# Mutating a minibinder against Csm2

The target is the bacterial CRISPR system Cms protein Csm2.

Target sequence: MPEYRQHHRHQQGQQQTQQSPVAEMKEKIKRYQQLKAMPAEEIVSIADRIGAHLKNIGLKTTQIRKFLDGIRKIDTQFNRGKSFNKDTVILLKPKLAYAAGRQERTVKPLMEVLDPAIDAAKDSYESFKKLLALIEGIVAYHKYYGGGD

Starting binder sequence: SEKDELRDAVVEIFDRMMEEADNAPDSESKAEVAERYLEIVRELRDELSAAGDEEFPNIEIMLELMIPLFRAIIDPNDELEEEFEEVLERSLQ

The predicted pose of the binder on its target:
Amino acid sequence: MPEYRQHHRHQQGQQQTQQSPVAEMKEKIKRYQQLKAMPAEEIVSIADRIGAHLKNIGLKTTQIRKFLDGIRKIDTQFNRGKSFNKDTVILLKPKLAYAAGRQERTVKPLMEVLDPAIDAAKDSYESFKKLLALIEGIVAYHKYYGGGD
Amino acid sequence: SEKDELRDAVVEIFDRMMEEADNAPDSESKAEVAERYLEIVRELRDELSAAGDEEFPNIEIMLELMIPLFRAIIDPNDELEEEFEEVLERSLQ
Repeated sequence: MPEYRQHHRHQQGQQQTQQSPVAEMKEKIKRYQQLKAMPAEEIVSIADRIGAHLKNIGLKTTQIRKFLDGIRKIDTQFNRGKSFNKDTVILLKPKLAYAAGRQERTVKPLMEVLDPAIDAAKDSYESFKKLLALIEGIVAYHKYYGGGD
Repeated sequence: SEKDELRDAVVEIFDRMMEEADNAPDSESKAEVAERYLEIVRELRDELSAAGDEEFPNIEIMLELMIPLFRAIIDPNDELEEEFEEVLERSLQ
């Protein structure tokens, strides 16, 4: 009896105190057909939660450096929206999936959050800017919480 | 529009493959999923290339990226990274 009670309580207690914010934040993002409708405070809240989580699971920014550099270059190429291209945003999906496949423990959770965000970002430059703000916010909070390169 | 429908279909193929592969119970099942979708992607890529339609260059690029990506799911190796990056470089021209 004592061994069963200790084992059962230990497992349940650990599960009850653990939260994976990936699924929760993914669902928040999926509520939006277009990210331009997402308020700035919600972007910050999601970035805060995901940045902390990515630090806790050990993500290093070097694991996503090419992806980060690519999206920033794409923003420059969009020339404040004058050269916006929906397909260029969609091409972020295979780029991110490739990075995630090489870093399943750290980059794949990030991809699960960003996939619906990319889907909601493709229809306008304004929505793309919200995606960029979300990604940069995640990176900023990851560093704020002590995440490494 | 016809362009929008093709784009949506390619994105749907991508999303379904990734979801089915993620839900596969083992690496052999994951590879079987990726192989089935790879066949579809190759047929679409070849059909678009044969048509010579320059209206869909980014959709063609997406199909060309999906090939080494799906192959890497089947059998990961560093040579596929070079293939992926080469297609990406073309997409930025």

All structures and binding effects described here are computed, not measured.

## Step 1

Does the binder gain or lose affinity with alanine in place of Asn58 and asparagine in place of Met62?

It loses a great deal of predicted affinity. In the starting design, these helix 3 residues touch the target: Asn58 at Asp87, and Met62 at Ile90, Leu91 and Pro94. The variant cannot be placed reliably on the target. A polar amide probably suits that hydrophobic patch poorly, though this step cannot separate the mutations. The starting design remains the parent, the best design so far.

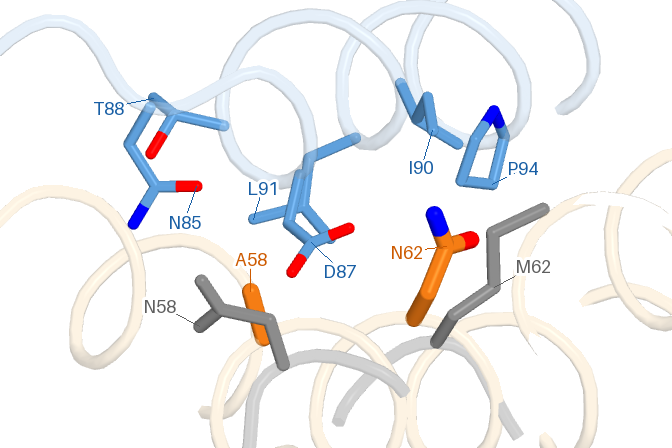
Alanine in place of Asn58 and asparagine in place of Met62, with old side chains gray, new ones orange, and target residues, including Asp87, Ile90, Leu91 and Pro94, blue. Each close-up shows one of several predicted models, with close polar atoms joined by dashes; the text counts only contacts that most of the models share.

## Step 2

Is leucine in place of the binder's Phe14 a downgrade from the parent?

Yes, a predicted downgrade, so the parent stays. From helix 1, Phe14 covers the target's Lys93, Pro94 and Ala97. Leucine misses Ala97, and the binder's Val11 also loses touch with target Ile90. The smaller side chain seems unable to span the surface that the ring covers.

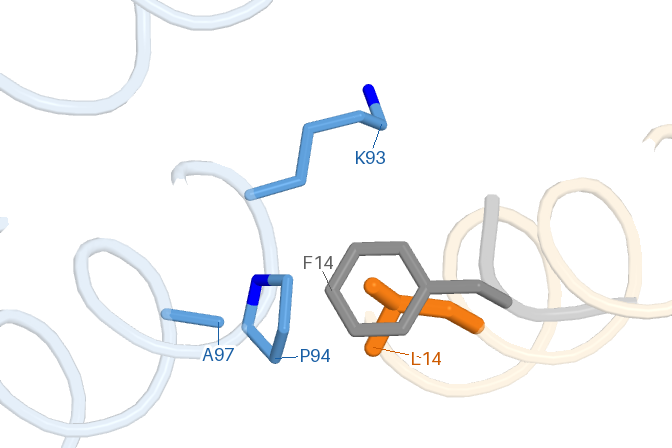
Leucine in place of Phe14, beside target Lys93, Pro94 and Ala97.

## Step 3

What does asparagine in place of the binder's Met66 do to affinity?

It lowers predicted affinity sharply and is discarded. Met66, on helix 3, has no lasting contact with the target, yet the variant has no dependable binding pose. Contacts do not explain this; methionine may support the binder's own fold.

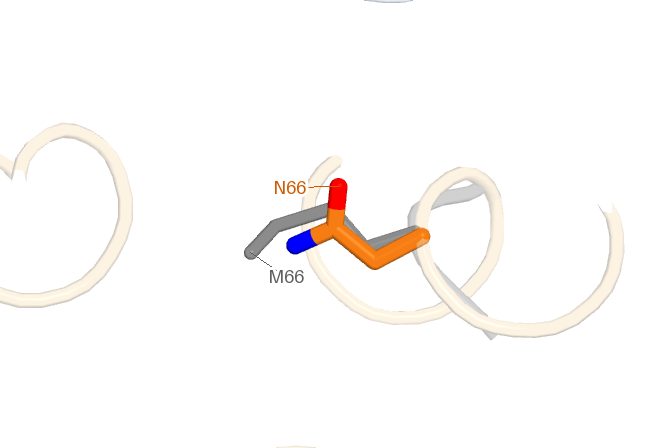
Asparagine in place of Met66, with no target residue near enough to be drawn.

## Step 4

Is binding increased, decreased or unchanged by alanine in place of the binder's Asn58 alone?

Predicted binding is increased, and this variant becomes the parent. Alanine rests against the target's Asp87, as asparagine does. The gains appear on helix 4, where Glu85 now leans on target Lys66, while Leu92 touches target Lys73 and makes a backbone hydrogen bond with target Gln77. Alanine favors helices and may help the binder settle. The result also points to the Met62 mutation as the problem in step 1.

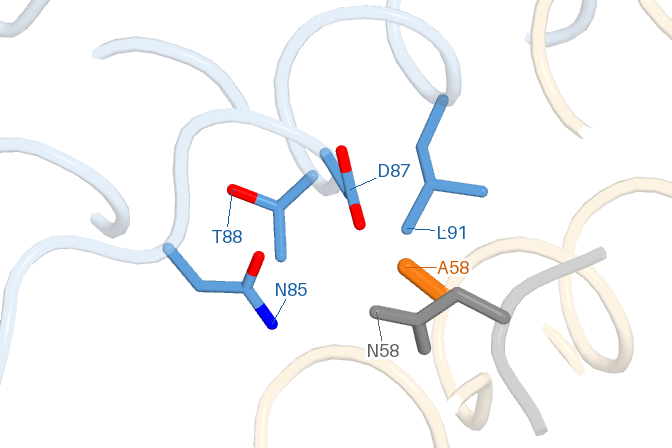
Alanine in place of Asn58, near target Asn85, Asp87, Thr88 and Leu91.

## Step 5

Does lysine in place of Arg7 make this a weaker binder?

Yes, it is predicted to be much weaker, and arginine stays. Either residue reaches from helix 1 to form a salt bridge with the target's Asp87 and touch its Ile90. The distant hydrogen bond between binder Leu92 and target Gln77 disappears, but the local contacts hardly explain so large a drop. Positive charge alone is apparently not enough.

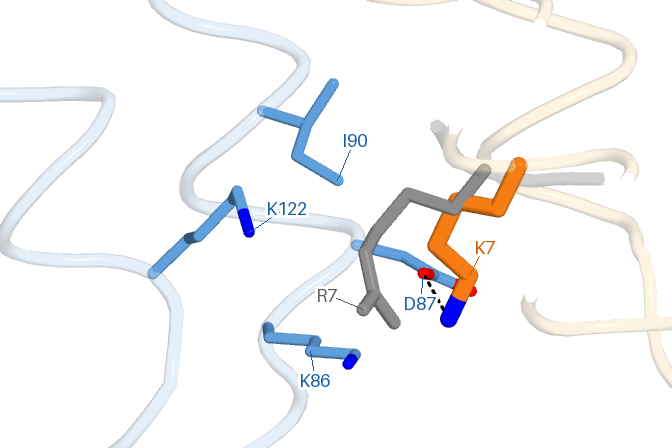
Lysine in place of Arg7, near target Lys86, Asp87, Ile90 and Lys122.

## Step 6

With proline in place of Ala58 and leucine in place of Ile59, does the binder gain or lose affinity?

It loses heavily in the prediction, so neither mutation is kept. Proline still meets the target's Asp87, which Leu59 only grazes; Ile59 has no persistent target contact. Binder Leu92 comes away from target Lys73. Proline lacks a backbone amide hydrogen and could distort helix 3, although either mutation may be responsible.

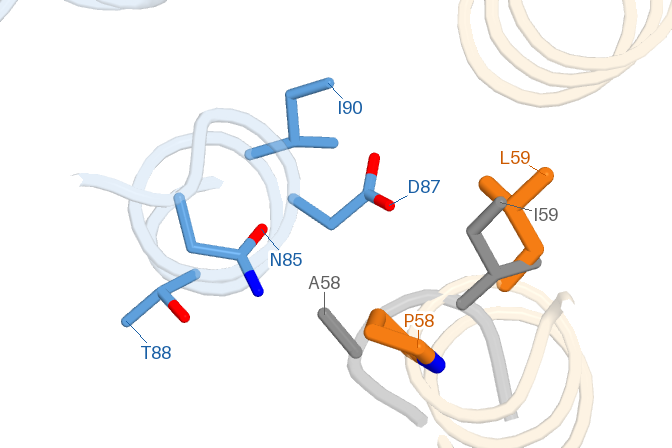
Proline in place of Ala58 and leucine in place of Ile59, near target Asp87, Thr88 and Ile90.

## Step 7

Should a binder with tyrosine in place of Phe14 and glutamate in place of Gln93 count as a downgrade?

Yes, a large computed downgrade, and the parent stands. Tyrosine hydrogen-bonds to the backbone of target Lys93, but both it and binder Met18 are left out of contact with target Ala97. At the binder's tip, glutamate loses the backbone hydrogen bond that Gln93 makes with target Lys82. The added hydroxyl may displace the ring, but its effect is not isolated.

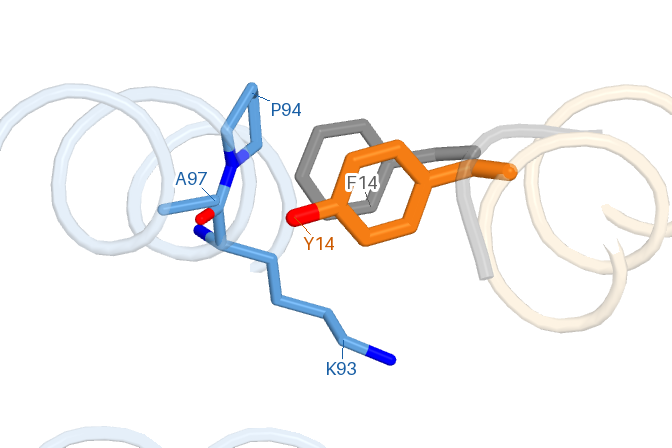
Tyrosine in place of Phe14, beside target Lys93, Pro94 and Ala97.

## Step 8

What happens to the binder's affinity with phenylalanine in place of Leu69 and tryptophan in place of Glu81?

Modelled affinity falls steeply, and both are dropped. Leu69, on helix 3, fits against the target's Pro94, Ala97 and Tyr98. Glu81, on helix 4, touches that tyrosine and forms a salt bridge with target Arg102. No convincing complex emerges for the variant, perhaps because the rings crowd the site, the charge pair is gone, or both.

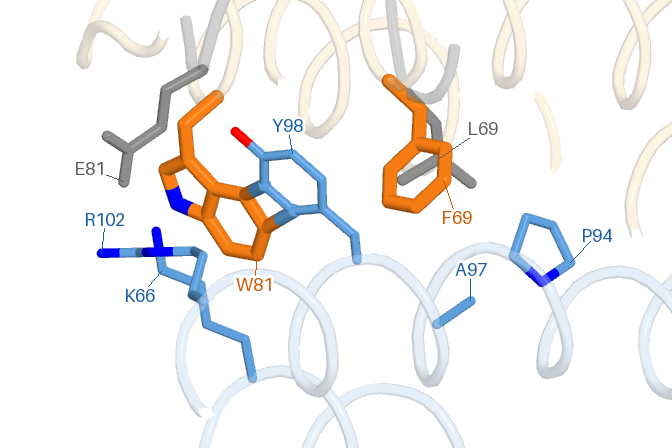
Phenylalanine in place of Leu69 and tryptophan in place of Glu81, near target Pro94, Ala97, Tyr98 and Arg102.

## Step 9

Does leucine in place of the binder's Met62 leave binding increased, decreased or unchanged?

Predicted binding is greatly decreased, so methionine stays. Leucine retains the target's Leu91 and Pro94 but not Ile90, which also loses contact with binder Val11. The salt bridge from binder Lys3 to target Asp87 goes too. Hydrophobicity alone seems insufficient: the patch probably needs methionine's longer, more flexible chain.

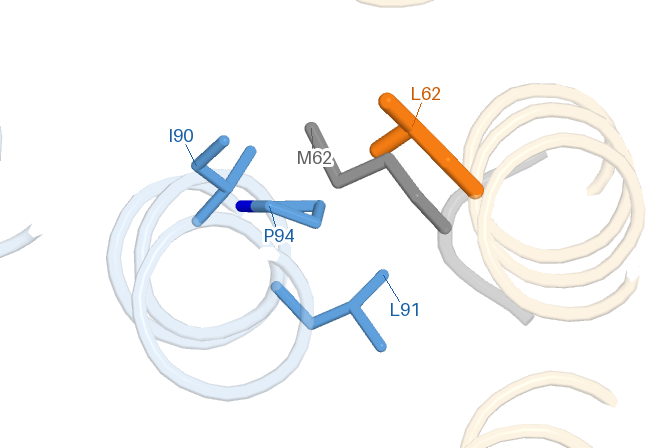
Leucine in place of Met62, beside target Ile90, Leu91 and Pro94.

## Step 10

Is the binder weaker with glutamate in place of Asp22 and leucine in place of Phe84?

Yes, far weaker by prediction, and the parent is retained. On helix 1, glutamate behaves like aspartate, pairing with target Lys108 near the like-charged target Glu112. On helix 4, Phe84 spans the target's Pro94, Lys95 and Tyr98, whereas leucine reaches only Tyr98. That lost coverage is the likelier cause, though neither mutation is tested alone.

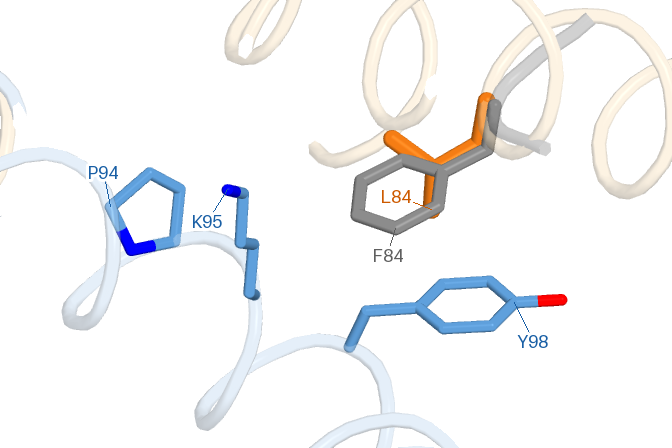
Leucine in place of Phe84, beside target Pro94, Lys95 and Tyr98.

## Step 11

Is affinity gained or lost with alanine in place of the binder's Asp15?

Much predicted affinity is lost, so aspartate stays. Asp15, on helix 1, forms a salt bridge with the target's Lys93, although it also lies near the target's negative Asp119. With alanine, the binder's placement becomes uncertain. In this parent, the bridge may help hold the binder in position.

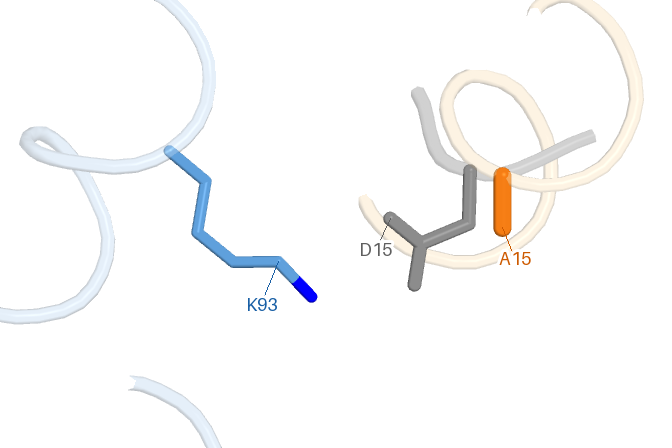
Alanine in place of Asp15, beside target Lys93.

## Step 12

What does alanine in place of the binder's Lys3 do to affinity?

It lowers computed affinity substantially and is not kept. Lys3, near the start of helix 1, forms a salt bridge with the target's Asp87, while alanine makes no stable contact. Losing that attraction plausibly loosens this end of the helix.

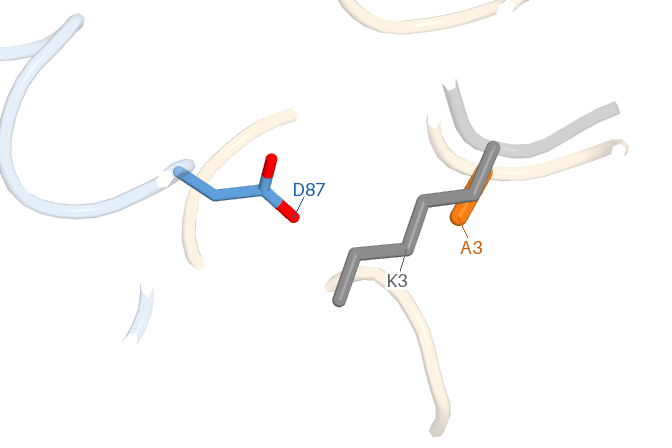
Alanine in place of Lys3, near target Asp87.

## Step 13

How should binding be classed with alanine in place of the binder's Met62: increased, decreased or unchanged?

Decreased, by a wide predicted margin, which leaves the parent as it is. The variant has no well-defined bound arrangement. A methyl group presumably cannot cover the target's Ile90, Leu91 and Pro94 as methionine does. Together with asparagine and leucine, this suggests that the position needs both reach and nonpolar character.

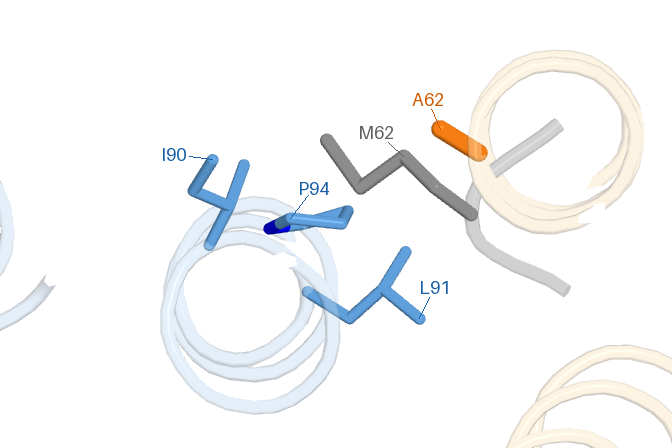
Alanine in place of Met62, near target Ile90, Leu91 and Pro94.

## Step 14

Does phenylalanine in place of Leu88 weaken the binder?

No, it is predicted to bind far more strongly, and it becomes the parent. From helix 4, Leu88 touches only the target's Lys95; phenylalanine adds Gly70 and Leu91. Glycine has no side chain, so it probably leaves a hollow that the ring can fill. Nearby, binder Glu85 switches its salt bridge from target Lys66 to Lys95, and binder Glu89 gains one with target Lys73.

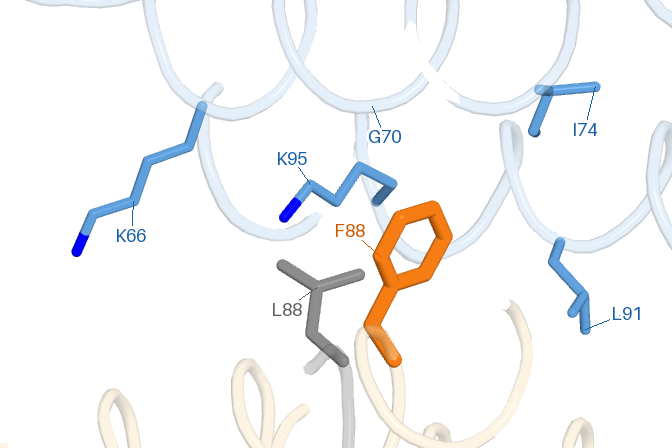
Phenylalanine in place of Leu88, near target Lys66, Gly70, Ile74, Leu91 and Lys95.

## Step 15

Does the binder gain or lose affinity with alanine in place of Phe14?

It suffers a large predicted loss, so phenylalanine stays. Without the ring over the target's Lys93, Pro94 and Ala97, no trustworthy pose is found. Leucine's milder setback on an earlier parent fits the idea that broad coverage matters here.

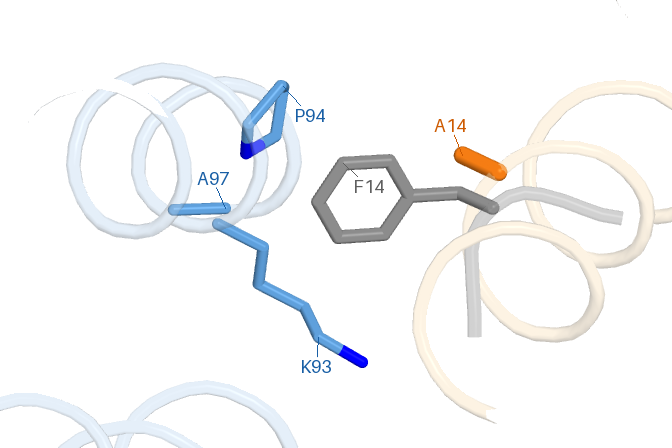
Alanine in place of Phe14, near target Lys93, Pro94 and Ala97.

## Step 16

Is a binder with alanine in place of Asp15 and phenylalanine in place of Leu92 a downgrade from the parent?

No, the prediction is essentially a lateral move, and the parent stays. Alanine gives up the salt bridge to target Lys93. On helix 4, phenylalanine preserves leucine's contacts with the target's Lys73 and Ile74 and the backbone hydrogen bond with its Gln77, and now lies against Gln77 too. The ring may offset the lost bridge, or this parent, with Phe88, may need Asp15 less than the parent in step 11.

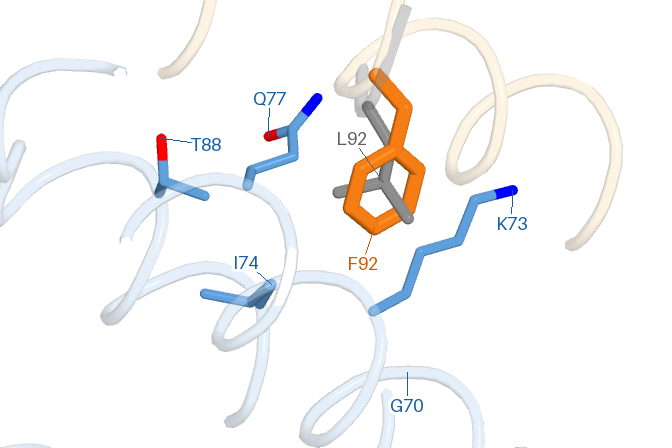
Phenylalanine in place of Leu92, near target Lys73, Ile74 and Gln77.

## Step 17

What do leucine in place of Glu2 and phenylalanine in place of Leu92 do to the binder's affinity?

They raise predicted affinity, and both are kept. Phe92 again adds packing against the target's Gln77, while neither residue at binder position 2 holds a target contact. Elsewhere, binder Ala58 meets target Thr88, and binder Arg7 parts from the like-charged target Lys86. The ring offers the more direct explanation, but Leu2 could contribute through helix 1, so the credit belongs to the pair.

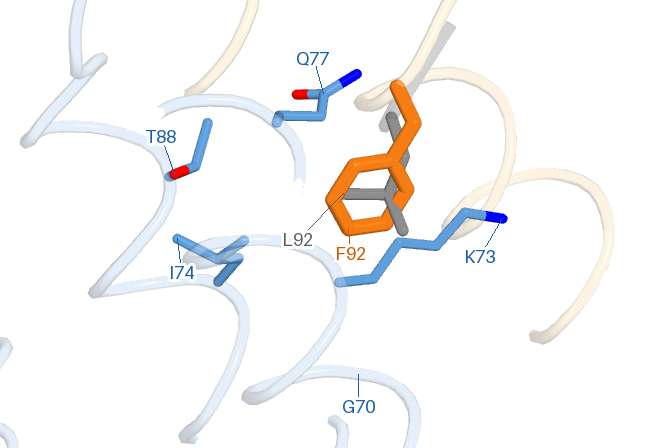
Phenylalanine in place of Leu92, with target Gly70, Lys73, Ile74, Gln77 and Thr88.

## What Csm2 wants from a binder

The best design comes from step 17: SLKDELRDAVVEIFDRMMEEADNAPDSESKAEVAERYLEIVRELRDELSAAGDEEFPAIEIMLELMIPLFRAIIDPNDELEEEFEEVFERSFQ

It carries leucine in place of Glu2, alanine in place of Asn58, and phenylalanine in place of both Leu88 and Leu92. Its interface is modelled with confidence, and its predicted binding is far better than the starting design's.

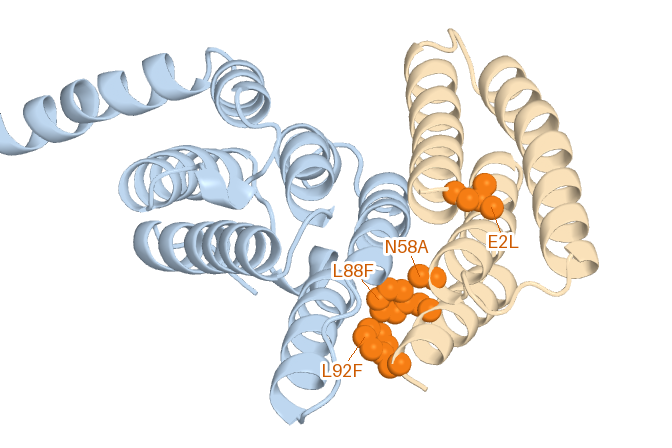
The final complex, with the target pale blue, the binder pale orange, and side chains that differ from the start as orange spheres.

The predictions favor broad nonpolar coverage of the target helix running through Ile90 to Tyr98. The binder supplies it with rings at Phe14, Phe84 and Phe88, the long chain of Met62, and aliphatic residues such as Leu69. Phe88 also reaches target Gly70, and Phe92, favored together with Leu2, covers target Lys73, Ile74 and Gln77. A small alanine suits binder position 58.

Around this core, the predictions favor complementary charges: binder Lys3 and Arg7 for target Asp87, and binder Asp15 for target Lys93, though the need for Asp15 depends on context. The final model also pairs acidic residues on helix 4 with the target's lysines and Arg102.

They argue against shrinking the core side chains, exchanging Arg7 for lysine, or putting asparagine in place of Met66, even though it lacks a lasting target contact. Tyrosine at binder position 14, proline at 58 and bulky rings at 69 and 81 also look best avoided, though each is tested only in combination.